# Mutating a minibinder against an Anaerolineae ester cyclase

The target is an ester cyclase from Anaerolineae.

Target sequence: MSAEENKTLLRRYFDLFNRDWTAALKEYIADEELAHHIQFFETVFPNYQLVAEDMVAEGDKVVVRTRMHGRHQGSLMNIAPTGKEVTMPFMIIYRVANGKIIQHWLIADQMGLMQQIGAMPAPEALGE

Starting binder: SEEEKTEKKIEAVEKMIEFLEKLLKQLEAALEKLENDDDDDDEDDIYKIGQIKFQISMIRELLRYLRLRLEALRRRQ

Structure prediction before any mutation:
Amino acid sequence: MSAEENKTLLRRYFDLFNRDWTAALKEYIADEELAHHIQFFETVFPNYQLVAEDMVAEGDKVVVRTRMHGRHQGSLMNIAPTGKEVTMPFMIIYRVANGKIIQHWLIADQMGLMQQIGAMPAPEALGE
Amino acid sequence: SEEEKTEKKIEAVEKMIEFLEKLLKQLEAALEKLENDDDDDDEDDIYKIGQIKFQISMIRELLRYLRLRLEALRRRQ
């Protein structure tokens, strides 16, 4: 599939994910590790939203500069739900084949997420 | 004083590392128990293992960052 076809696939995945994440997993996800990551985050941030801020494709890979938006409603690292709205930027590379996501690589601002829910001190308190 | 500010930052980082190390040990023990369970055809166990592994990877990344920060703070003393 062309780079443009692969980007279109990821746009459709993001659109379905934001409407019905379980359907999105069933239709687009063949990467079991990614499915487990999404399922865990859904227990913490029910129906969290993904915004693709930038997208680049080459070959069978699509790189997305992504922003997650959610509300802290489940336990995360033994931190009880705080009800706080959170935003977490992350970069993810998707490998695609046969209309499915088959592999991923992800780096996220996990420290920023933990700071927003009050589980980590603000950056200045950590010497940043 | 600047020395007092640095000491407070070191203490904050040390407390967070201790918290995460304790949680990591708990998750590693839970993972070992699930992986040593002879009931490995249980879909719930496969699901739990995947989620625990993800949580362990998150904590290890946070710890790596915090340990580098702690080292940098200690050099300023």

All structures and outcomes here come from comparing computationally predicted complexes, and none has been measured.

## Around the target's C-terminal tail

The first candidate is K9R, on binder helix 1, where Lys9 rests against target Ala125 and Gly127. Our model suggests that K9R leaves recognition of the target about the same, so the starting design remains the running best. Arg9 hydrogen-bonds to the backbone of target Glu124 but loses Ala125, and binder Arg69 stops packing against target Gly127. The gain and losses may cancel.

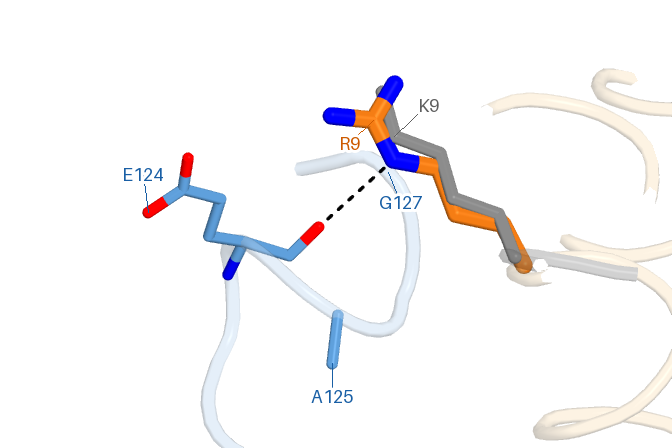
K9R beside target Glu124, Ala125 and Gly127, with the old side chain gray, the new one orange and target residues blue. Each close-up shows one of several predicted models, with close polar atoms joined by dashes; the text goes by what most predictions agree on, which may be fewer bonds.

Next is R76K, at the end of binder helix 2, where Arg76 has no lasting contact with the target. Basically, R76K moves predicted binding neither up nor down, and it is not kept. Lys76 finds no steady partner either, which probably explains the indifference.

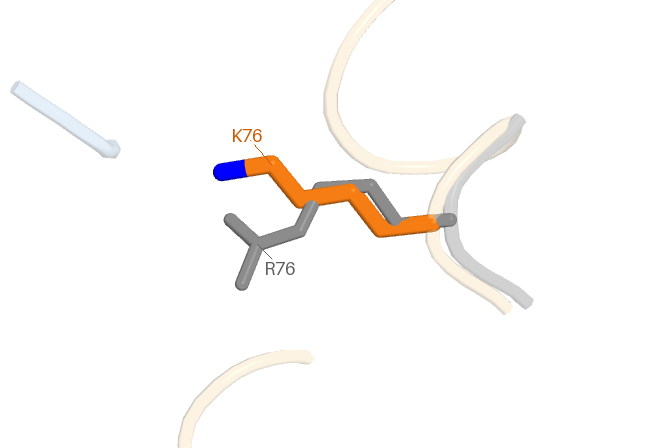
R76K, with no target residue near enough to draw.

L73N changes a helix 2 leucine that only grazes target Leu126 and Gly127. When introduced into this binder, L73N improves predicted binding, and this candidate becomes the running best. Asn73 hydrogen-bonds to the backbone of Leu126. Binder Lys9 also reaches Leu126 and binder Arg76 bonds to the Gly127 backbone, while binder Leu20 and Leu66 lose target Met120 and Met111, respectively. An amide likely suits this spot because it can pair with exposed backbone, which a leucine side chain cannot.

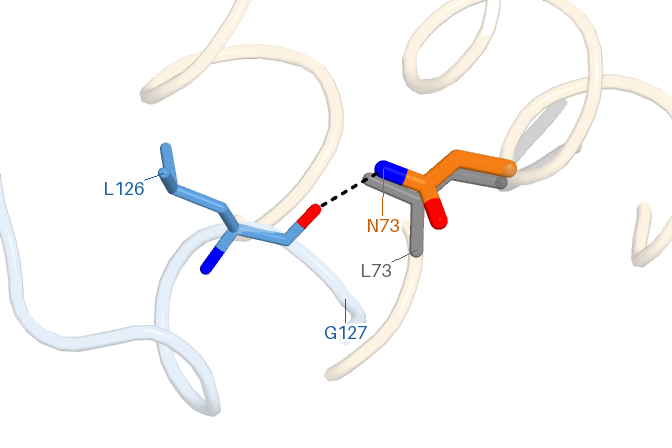
L73N beside target Leu126 and Gly127.

## Beside target Phe40 and Asn78

Q51V replaces a helix 2 glutamine that lies against target Phe40. If Q51V is made, binding is predicted to be much poorer, so Gln51 stays. The binder can no longer be placed reliably on the target, leaving no contacts to interpret. Valine's modest helix propensity could contribute, but that is a guess.

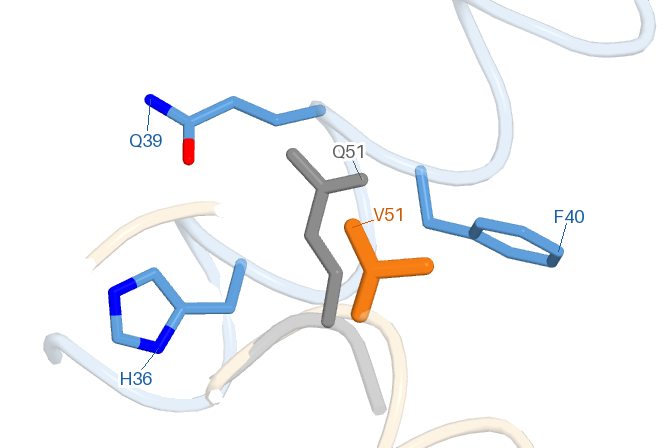
The Q51V variant laid onto the earlier pose, with target His36, Q39's side of the interface at Gln39, and Phe40.

One turn along, Q55G removes another binder side chain that leans on target Phe40. Our model suggests that Q55G hinders recognition of the target, and it is dropped. The binder adopts a different pose, with Gly55 just brushing target Met77. Lost packing and glycine's flexibility may both unsettle this version of the interface.

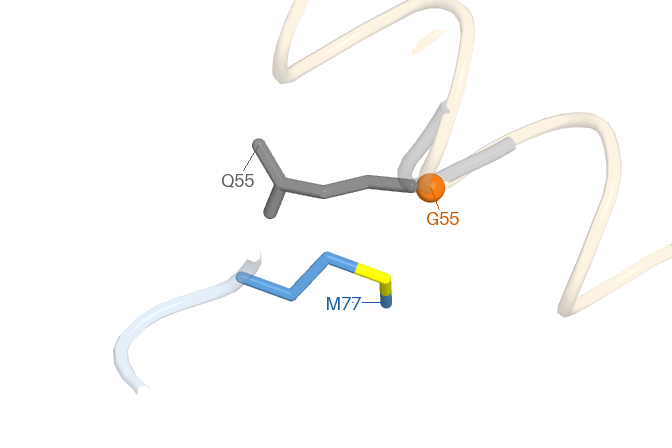
Q55G near target Met77, with the old binder laid onto the new pose.

Q26L alters a helix 1 glutamine in glancing contact with target Asn78. Basically, Q26L pushes predicted binding sharply downward, and the running best is unchanged. No dependable pose emerges, and the faint original contact does not explain so large a loss.

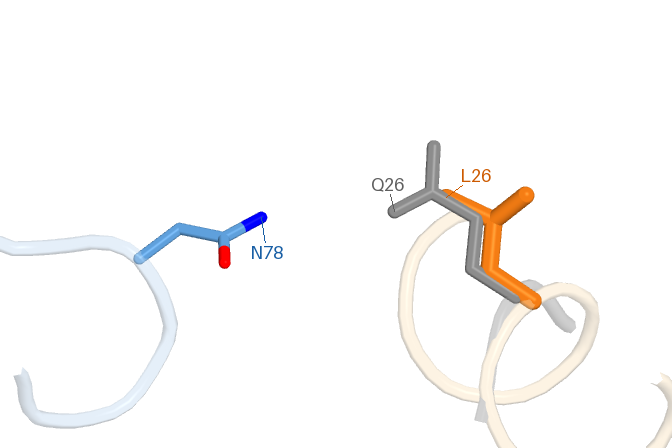
The Q26L variant laid onto the earlier pose, beside target Asn78.

## Binder position 9 and the early turns of helix 2

K9Q returns to binder Lys9, which now touches target Leu126 and Gly127. When introduced into this binder, K9Q improves modelled binding, so the running best now carries L73N and K9Q. Gln9 hydrogen-bonds to the backbone of target Glu124 while lying along Ala125, Leu126 and Gly127, although binder Arg76 loses its bond to Gly127. Arginine also reaches Glu124, so glutamine's advantage probably lies in combining that bond with fuller packing, though the two are tested in different backgrounds.

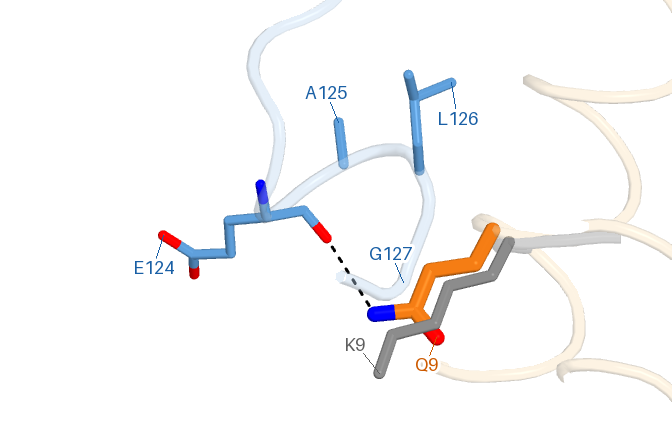
K9Q with target Glu124, Ala125, Leu126 and Gly127.

Q55G is now tried on this running best, where binder Gln55 still meets target Phe40. If Q55G is made here, binding is expected to be far poorer, and the mutation is discarded. This time the prediction yields no trustworthy placement, which suggests that the design at this stage relies on Gln55 for packing or helix stability.

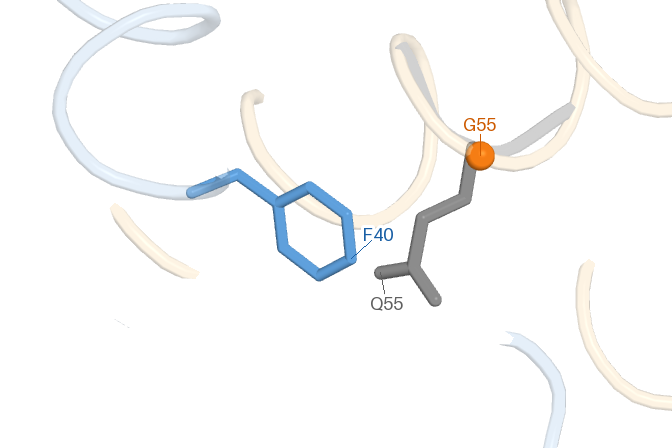
The Q55G variant laid onto the earlier pose, beside target Phe40.

Q51V also comes up again, with binder Gln51 still against target Phe40. Our model suggests that Q51V now makes little difference to recognition, and it is not adopted. Val51 keeps the Phe40 contact, so valine is not inherently unsuitable here. Perhaps the hold of Gln9 on the target's tail makes the pose more tolerant.

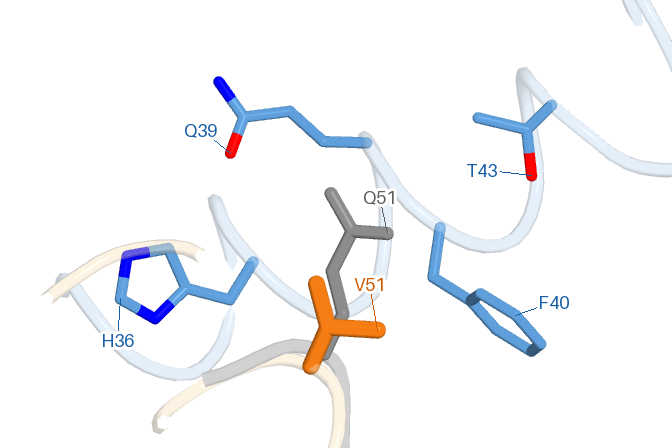
Q51V with target His36, Gln39, Phe40 and Thr43.

K48Q removes a positive charge early in helix 2, where Lys48 has no regular target partner. Basically, K48Q leaves computed binding where it is, and Lys48 stays. Gln48 does not engage the target either, so this charge seems to matter little to the interface.

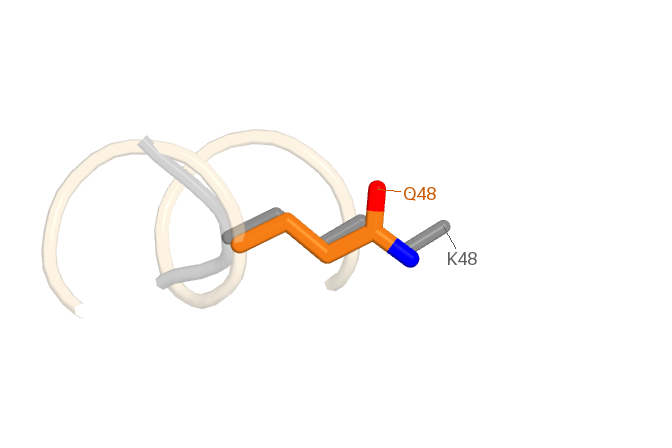
K48Q, with no target residue close enough to show.

Q9N shortens binder Gln9, which bonds to the backbone of target Glu124 and touches Ala125 through Gly127. When introduced into this binder, Q9N impairs predicted binding, so Gln9 is retained. Asn9 keeps the packing but loses the hydrogen bond. Binder Arg69 also stops packing against target Leu126 and Gly127, while binder Arg76 regains its Gly127 bond. With one methylene fewer, the amide probably cannot reach Glu124.

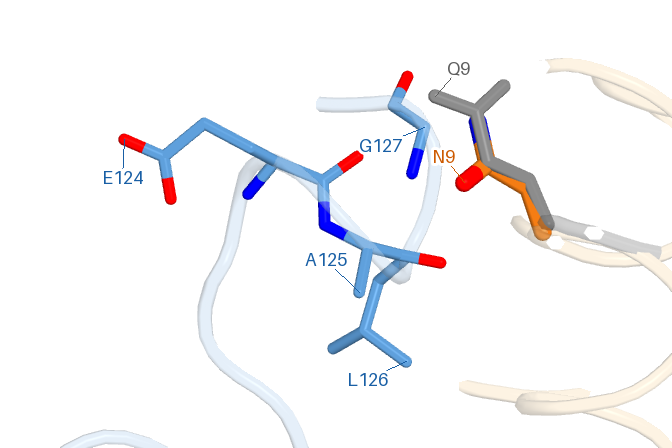
Q9N with target Glu124, Ala125, Leu126 and Gly127.

## The patch around target Gln110, and the neighbouring binder helix

The next candidate combines E32A, F54G and M58F. On helix 1, Glu32 makes no steady target contact. On helix 2, Phe54 sits against target His37, Phe40 and Phe41, and Met58 against target Phe41, Met77 and Gln110. If these mutations are made together, binding is predicted to be better, and all three join the running best.

Ala32 remains out of contact, and Gly54 only skims target His36, His37 and Phe40. Phe58 nestles among target Phe40, Phe41, Gln110 and Met114, with a backbone hydrogen bond to Gln110. Binder Phe19 and Leu20 pick up target Met77 as binder Ile59 leaves it, binder Gln51 shifts from target Phe40 to Gln39, and binder Gln9 loses target Ala125. Plausibly, removing the ring at 54 makes room for one at 58, but no mutation is tested alone, so none can take the credit.

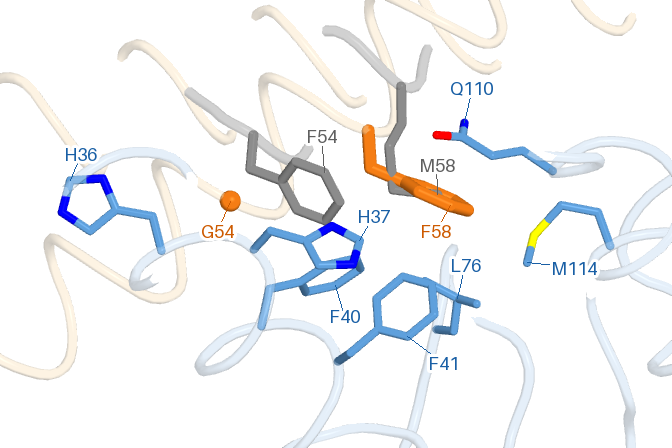
M58F and F54G with target His36, His37, Phe40, Phe41, Leu76, Gln110 and Met114.

L62W enlarges a helix 2 leucine tucked against target Gln110, Met111 and Met114. Our model suggests that L62W severely hinders recognition, and Leu62 stays. Trp62 keeps those neighbours, adds target Met120 and hydrogen-bonds to Gln110. Binder Phe58 gains target Leu76 and Met77, and binder Ile59 regains Met77. However, Phe58 loses its backbone bond to Gln110, and binder Leu66 loses Met120. The bulky indole likely disturbs the surrounding fit more than its extra contacts repay.

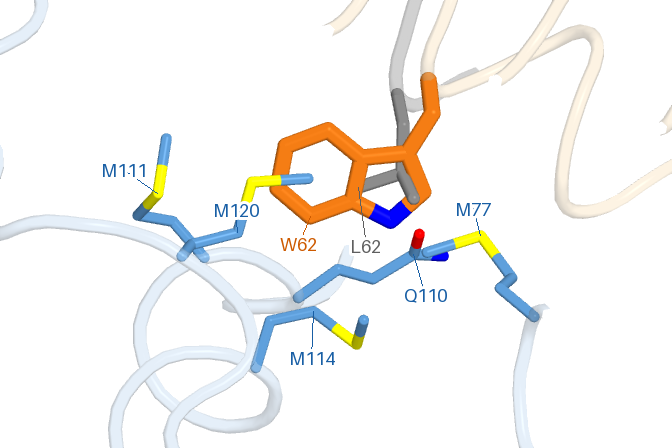
L62W with target Met77, Gln110, Met111, Met114 and Met120.

A12T changes a helix 1 alanine that lightly touches target Ala125 and Leu126. Basically, A12T pushes predicted binding steeply downward, and it is not carried forward. The binder takes another pose, with Thr12 hydrogen-bonding to target Asp54 and packing against it and target Val56. A branched side chain may be too large for the original space beside the tail.

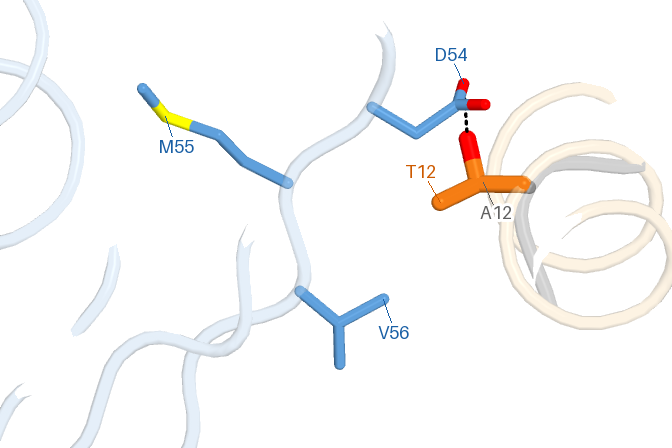
A12T with target Asp54, Met55 and Val56, the old binder laid onto the new pose.

E61I swaps a helix 2 glutamate, which rests on target Gln110, for a hydrophobic residue. When introduced into this binder, E61I has essentially no effect on predicted binding, so Glu61 remains. Ile61 touches the same glutamine, suggesting that this contact needs no charge.

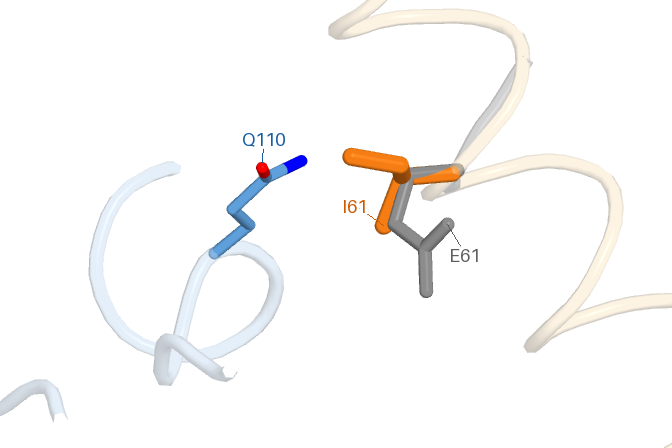
E61I beside target Gln110.

Another candidate combines M16L, Q55G and E61N. On helix 1, Met16 contacts target Met120 and Pro121, while on helix 2, Gln55 meets target Phe40 and Glu61 meets target Gln110. If all three are made, binding is expected to be comparable, and the running best stands. Leu16 keeps methionine's partners, Gly55 scarcely reaches Phe40, Asn61 hydrogen-bonds to Gln110, and binder Leu66 loses Met120. Glycine at 55 may be tolerated now because binder Phe58 also covers Phe40, or because the other mutations compensate.

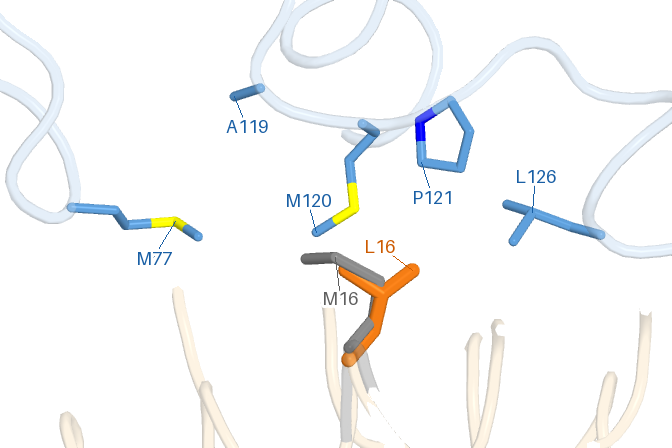
M16L with target Met77, Ala119, Met120, Pro121 and Leu126.

## The interface as a whole

The best design overall carries K9Q, E32A, F54G, M58F and L73N. Its interface is confidently modelled, and its predicted binding is far better than that of the starting design.

Final binder: SEEEKTEKQIEAVEKMIEFLEKLLKQLEAALAKLENDDDDDDEDDIYKIGQIKGQISFIRELLRYLRLRLEANRRRQ

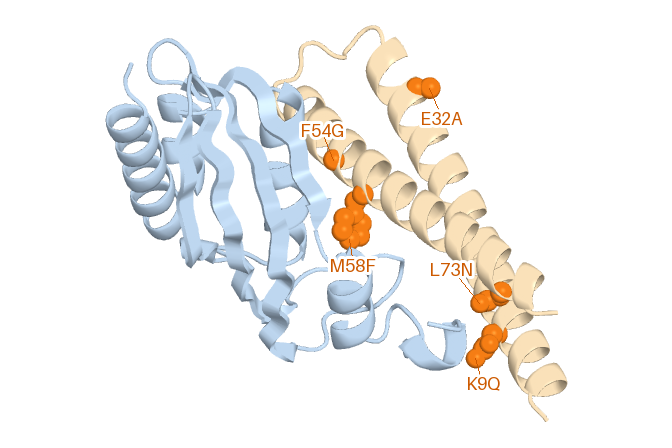
The final complex, with the target pale blue, the binder pale orange and side chains that differ from the start as orange spheres.

The predictions favor a hydrophobic centre on the binder. That means phenylalanine at 58, alongside glycine at 54, against target Phe40, Phe41 and Met114, with leucines at 62 and 66 against target Met111 and its neighbours. On helix 1, Phe19, Leu20 and Leu23 cover target Met77, Met16 covers target Met120, and Val13 meets target Leu126.

Along the target's tail, they favor polar side chains that reach its backbone: binder Gln9 to Glu124, Asn73 to Leu126 and Arg69 to Gly127. Binder Tyr65 adds a hydrogen bond to target Glu128. Binder positions 48, 61 and 76 appear tolerant of the substitutions tried.

They disfavor tryptophan at binder position 62, threonine at 12, leucine at 26 and the shorter asparagine at 9. Valine at 51 and glycine at 55 are costly in some backgrounds and tolerated in others, so glutamine is the safer predicted choice at both.